Biochemist: The target is a lipocalin-like protein from Flavobacteriaceae, possibly just one domain of it.

Its sequence is: MKILGLNFFLGLTMAMAIQSCDNDDDGKGQENDITGQWHLYQRFDGDGIDPVDNGKTLTFTEENNFIDSFLPDCQGTFSMDNDTITIDMPCKDEPIQYVFSFEEMNLILVELPSTCDEGCYDIYKKK

The starting minibinder is: NDEEYKEILKKIKEKVKEFREIVKEFRKLPKTPENLKEFRETLAEIQQLGQYLFFLKQQVKEGKIPKEYMPTILGYYLDTIDLAVLIERLIN

Where do they meet?

Structural biologist: The binder's third helix lies across target strands bearing Val99, Ile108, Val110 and Tyr121, and along the loop from Leu112 to Gly119. Lysines on its first and second helices form salt bridges with target Glu118 and Glu103. All structures and binding effects here are predicted by computation, not measured in a laboratory. Each variant is compared with the baseline, the best design so far.

Biochemist: What happens with F54W and L78Y?

Structural biologist: Predicted affinity falls sharply. Binder Phe54, on the second helix, has no steady contact, while Leu78, on the third, rests against target Val110 and Tyr121. Tyrosine may be too bulky there, but the variant has no reliable pose, and neither edit is isolated.

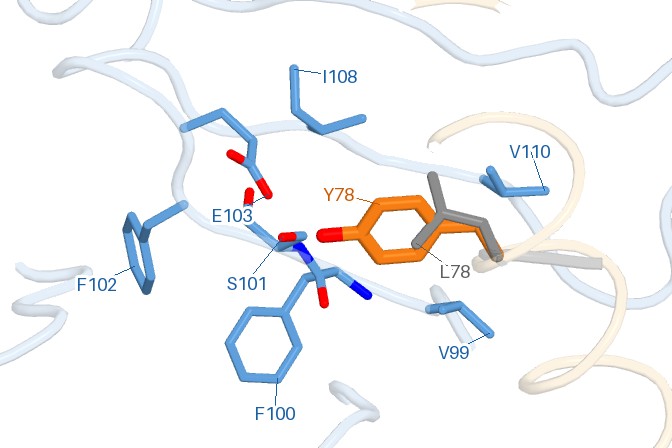
L78Y overlaid on the earlier pose near target Val99, Ile108 and Val110, with the old side chain gray, the new one orange and target residues blue. Throughout, dashed lines are the polar contacts of just the one model drawn; the discussion ignores those that don't recur across predictions.

Biochemist: And Q51L with L74K?

Structural biologist: A large predicted loss, with no convincing placement. Binder Gln51 makes no lasting contact, but Leu74, on the third helix, nestles among target Glu103, Ile108 and Tyr121. Burying a charge there probably costs more than the nearby glutamate repays.

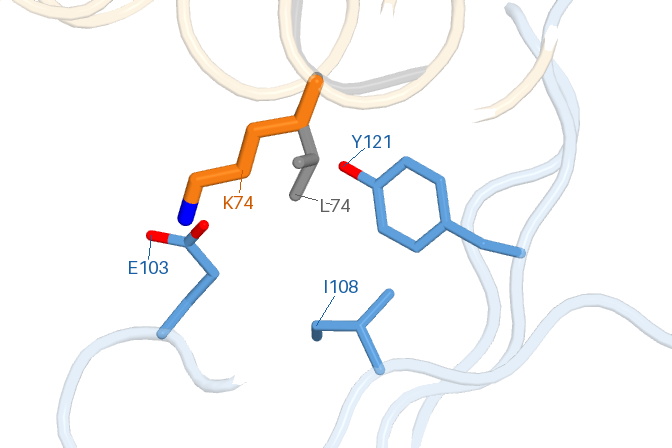
L74K overlaid on the earlier pose, with target Glu103, Ile108 and Tyr121.

Biochemist: What about I8W and F55L?

Structural biologist: Predicted affinity is about unchanged. Binder position 8 stays out of contact. The pose shifts, and Leu55 reaches target Met14 where phenylalanine had no steady partner, without evident benefit.

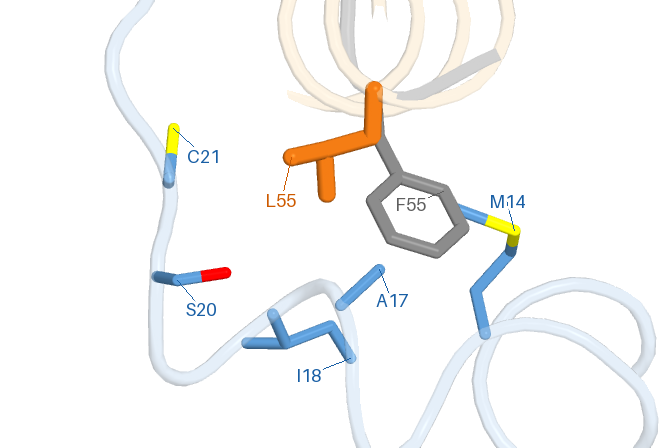
F55L in the new pose, near target Met14, Ala17 and Ile18.

Biochemist: How do R20K and F55Y fare?

Structural biologist: They leave predicted affinity level. On the binder's first helix, Arg20 only grazes target Ser114, Cys116 and Asp117. In a shifted pose, lysine hydrogen-bonds to the Asp117 backbone, while binder Tyr55 finds no partner.

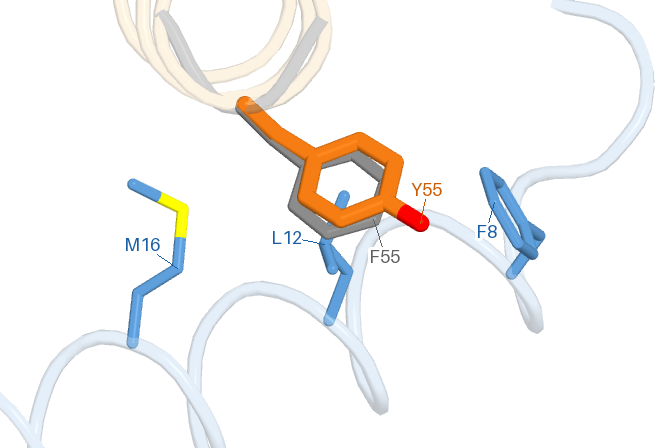
F55Y in the new pose, near target Phe8, Leu12 and Met16.

Biochemist: And F55Y paired with R89T?

Structural biologist: There is no real predicted change. The pose moves, and binder Tyr55 again lacks a contact. The shorter Thr89 drops arginine's hydrogen bond to target Gln97, suggesting that this bond is dispensable.

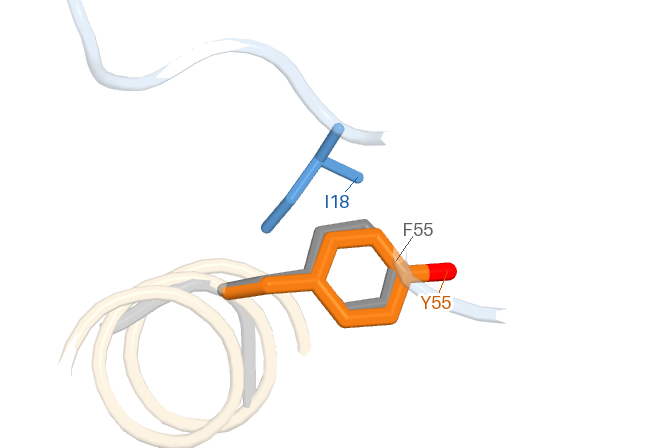
F55Y in the new pose, beside target Ile18.

Biochemist: What does I81Y do alone?

Structural biologist: It brings a steep predicted loss. Ile81, on the binder's third helix, fits against target Asp83 and Val99. With tyrosine no dependable pose emerges, perhaps because the ring needs more room.

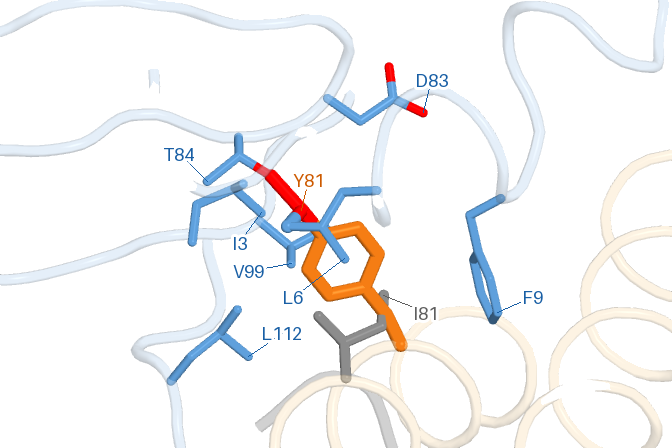
I81Y with target residues including Asp83, Thr84, Val99 and Leu112.

Biochemist: And I81L?

Structural biologist: Predicted affinity rises, and this becomes the baseline. Leucine touches the same target residues, Asp83 and Val99, in a shifted pose. It is as large and hydrophobic as isoleucine but branches farther from the backbone, which may suit both the surface and the helix.

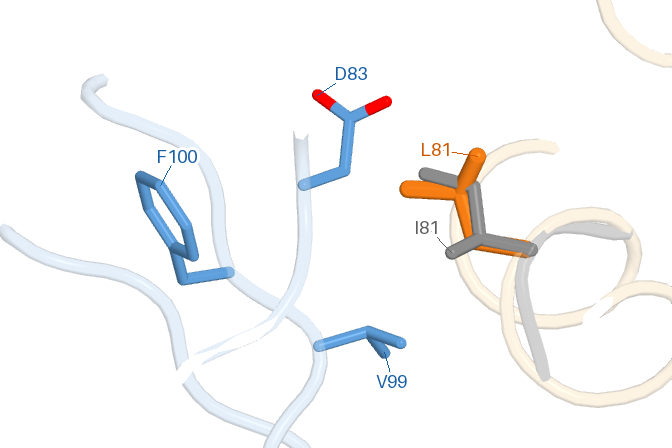
I81L in the new pose, with target Asp83, Val99 and Phe100.

Biochemist: What comes of F54K with L74Y?

Structural biologist: Predicted affinity falls a long way, and the binder cannot be placed reliably. Its Phe54 has no steady contact to lose, so I suspect position 74, where tyrosine may crowd the space leucine fills beside target Ile108 and Tyr121.

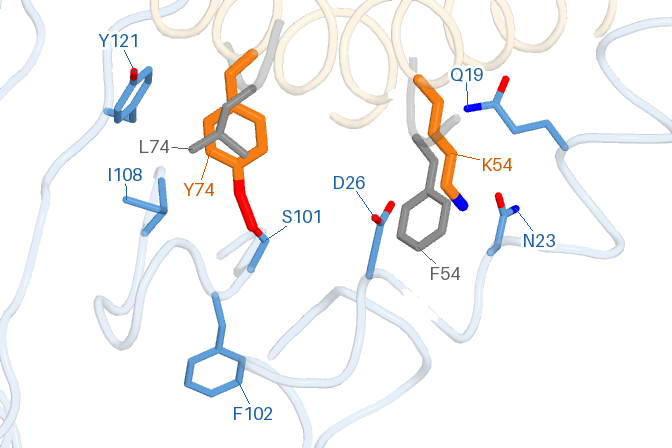
L74Y and F54K with target residues including Gln19, Asp26, Ile108 and Tyr121.

Biochemist: How about R20H and L81T?

Structural biologist: That is a predicted loss. The pose shifts, binder His20 settles against target Asp117, and Thr81 still meets target Asp83 and Val99. Smaller, more polar threonine plausibly covers the valine less well than leucine, though histidine may contribute to the loss.

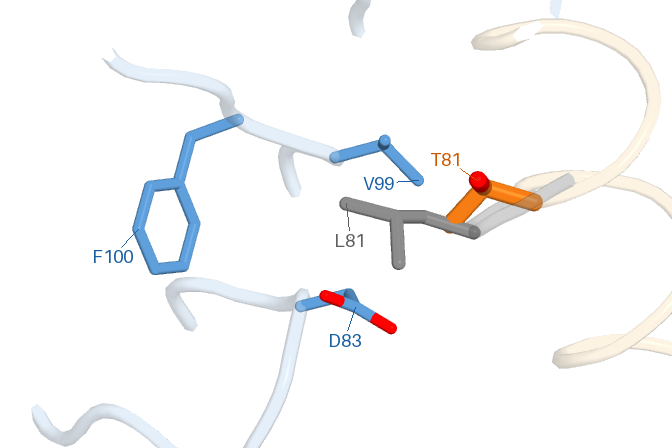
L81T beside target Asp83, Val99 and Phe100.

Biochemist: What about D79M with R89K?

Structural biologist: A predicted gain, so both third-helix edits carry forward. Binder Asp79 hydrogen-bonds to the backbone of target Gly119, whereas methionine lies against Gly119 and Asp117. Removing a negative charge beside this acidic loop may help. Binder Lys89 keeps the bond to target Gln97, and as the pose shifts, binder Arg20 meets target Asp117 and bonds to the Ser114 backbone. Neither edit can take sole credit.

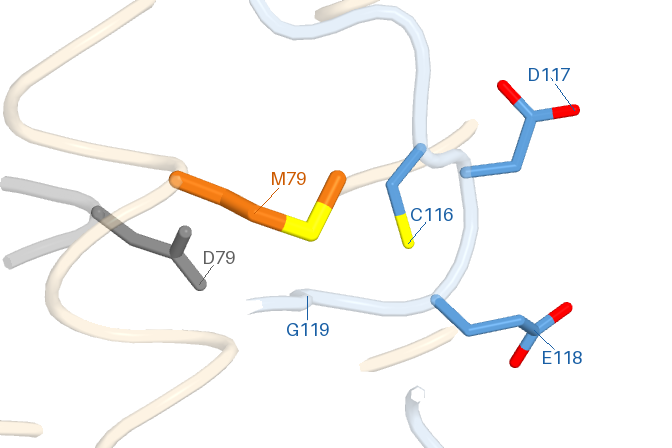
D79M beside target Cys116, Asp117, Glu118 and Gly119.

Biochemist: And K15L with V16I?

Structural biologist: Predicted affinity rises, and both first-helix edits join the baseline. Binder Lys15 has no steady partner, but leucine reaches Leu6 and Phe9 on a target helix. Position 16 stays out of contact, and the shifted pose costs binder Arg20 its bond to target Ser114. The new hydrophobic packing is the likeliest explanation, although the edits come together.

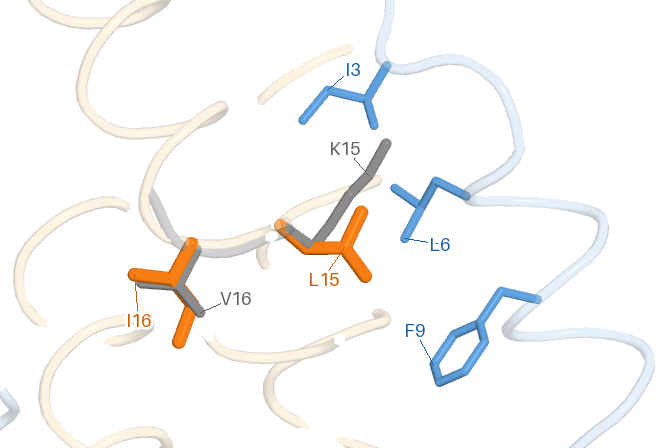
K15L and V16I in the new pose, with target Ile3, Leu6 and Phe9.

Biochemist: What do F26Y and Y52W do?

Structural biologist: Predicted affinity holds about steady, so neither is kept. Binder position 26 makes no contact either way. In this baseline, second-helix Tyr52 leans on target Phe9 and Thr13; the larger tryptophan retains only Thr13.

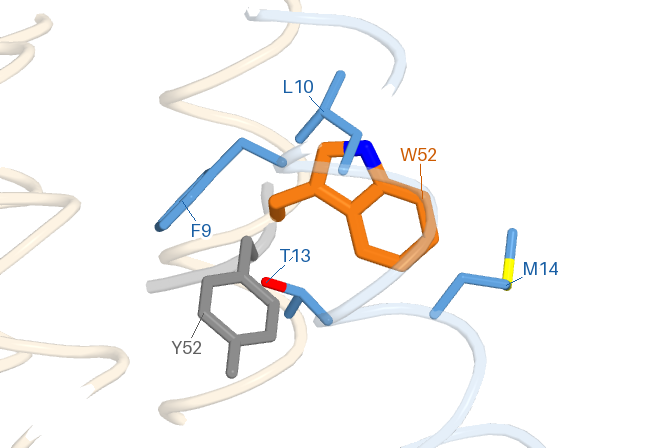
Y52W near target Phe9, Leu10, Thr13 and Met14.

Biochemist: And L74F with I87L?

Structural biologist: The predicted loss is large. Binder Phe74 keeps leucine's three partners and adds target Ser101, position 87 stays off the interface, and binder Glu45 picks up target Ile3. These contacts don't explain the loss, though a rigid ring may fit poorly at 74.

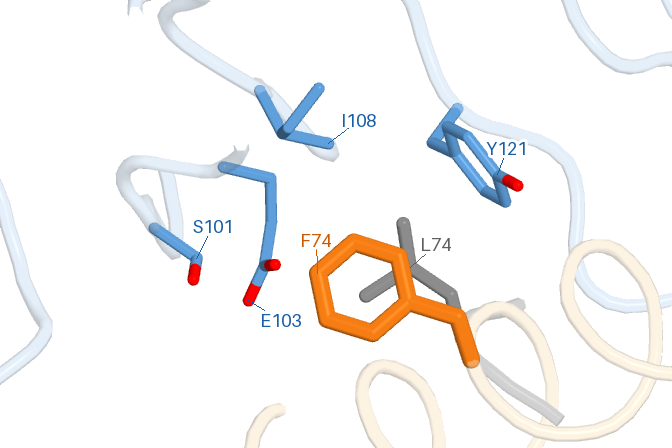
L74F among target Ser101, Glu103, Ile108 and Tyr121.

Biochemist: How does R20H fare with G75Y?

Structural biologist: Predicted affinity falls heavily. Gly75, on the binder's third helix, just brushes target Gly119 and Tyr121; tyrosine presses on both, plus Phe44 and Cys120. Meanwhile, binder Met79 loses its loop packing, binder Asp82 loses its bond to target Ser114, and His20 lacks arginine's salt bridge to target Asp117. The ring may wedge the helix away from the loop.

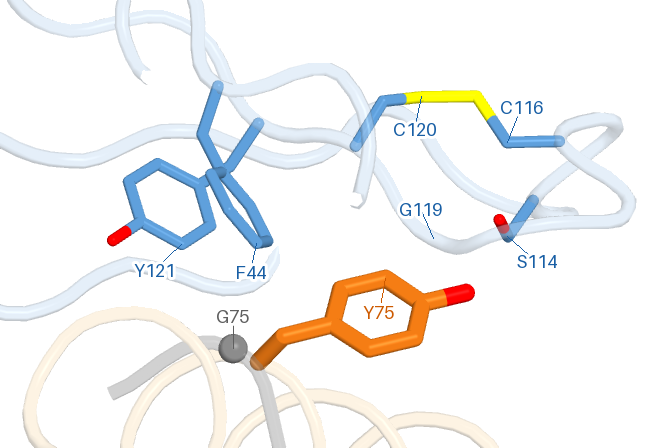
G75Y with target residues including Phe44, Gly119, Cys120 and Tyr121.

Biochemist: What about E45R and K57R?

Structural biologist: Little changes in predicted affinity. On the binder's second helix, Glu45 rests on target Leu6, which arginine only skims. Arg57 preserves the salt bridge to target Glu103 and adds hydrogen bonds to Ser101 and the Phe102 backbone. Binder Met70 also meets Glu103, but binder Asp82 loses its Ser114 bond, so the changes may cancel.

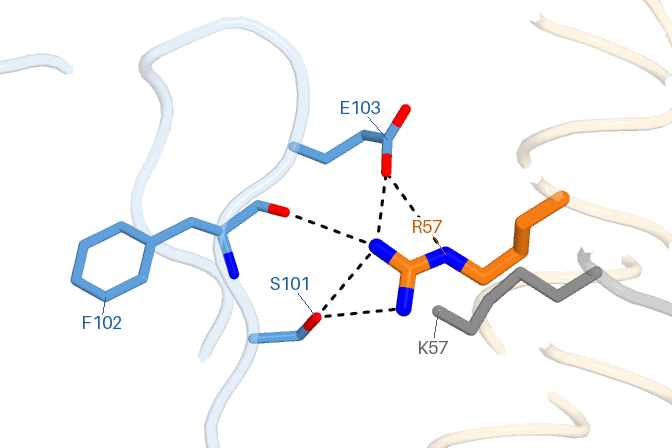
K57R beside target Ser101, Phe102 and Glu103.

Biochemist: And E45L with V85A?

Structural biologist: The pair gives a predicted loss. Binder position 45 trades target Leu6 for Ile3 and Phe8. On the third helix, Val85 covers target Leu112, which alanine hardly reaches. Losing that hydrophobic cover is a plausible cause, though it isn't isolated.

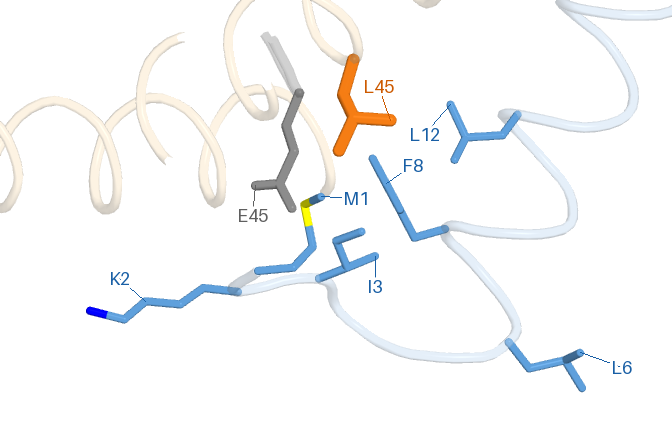
E45L near target Ile3, Leu6 and Phe8.

Biochemist: What happens with K57Y and L78Q?

Structural biologist: Predicted affinity falls steeply, leaving no trustworthy pose. Tyrosine cannot replace binder Lys57's salt bridge to target Glu103, and glutamine would put a polar amide where Leu78 meets target Val110 and Tyr121. Either could be costly.

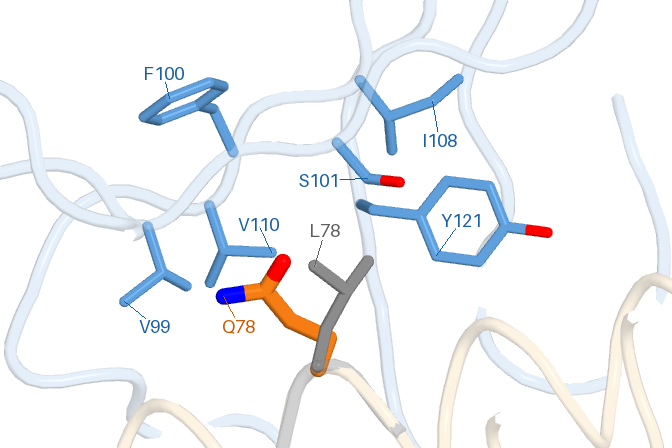
L78Q overlaid on the earlier pose, near target Val99, Ile108, Val110 and Tyr121.

Biochemist: Which design is best overall?

Structural biologist: The one carrying K15L, V16I, D79M, I81L and R89K. It shows a large predicted gain over the start, with a confidently modelled interface.

Its sequence is: NDEEYKEILKKIKELIKEFREIVKEFRKLPKTPENLKEFRETLAEIQQLGQYLFFLKQQVKEGKIPKEYMPTILGYYLMTLDLAVLIEKLIN

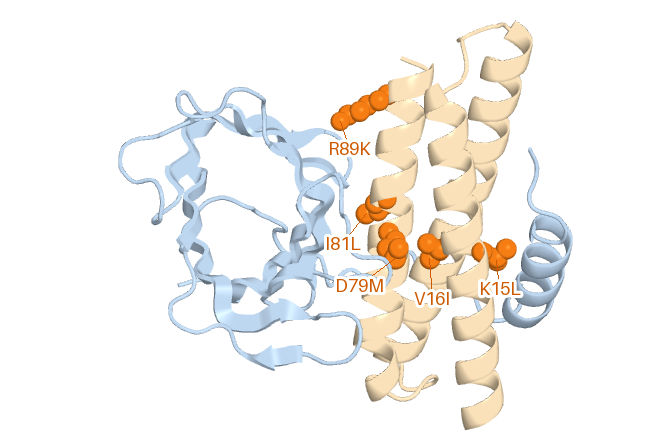
The whole final complex, with the target pale blue, the binder pale orange and side chains that differ from the start as orange spheres.

Biochemist: So what does this target want from a binder?

Structural biologist: The predictions favor medium-sized aliphatic side chains along the binder's third helix: Leu74 and Leu78 against the target patch of Ile108, Val110 and Tyr121, Leu81 against Val99, and Val85 against Leu112. Position 81 has the cleanest evidence, since single edits put leucine above isoleucine and tyrosine far below.

Around that core, they favor binder Met79 and Arg20 beside the target's acidic loop, a positive charge at binder position 57 facing target Glu103, and hydrophobic Leu15 against target Leu6 and Phe9. The substitutions tried at binder positions 52, 55 and 89 seem to matter little.

They disfavor aromatic rings at binder positions 74, 75, 78 and 81, charged or polar replacements at 74, 78 and 81, and trimming Val85, though most of that rests on paired edits. Extra contacts alone are a poor guide: in these models, a side chain has to fit without displacing its neighbors from the target.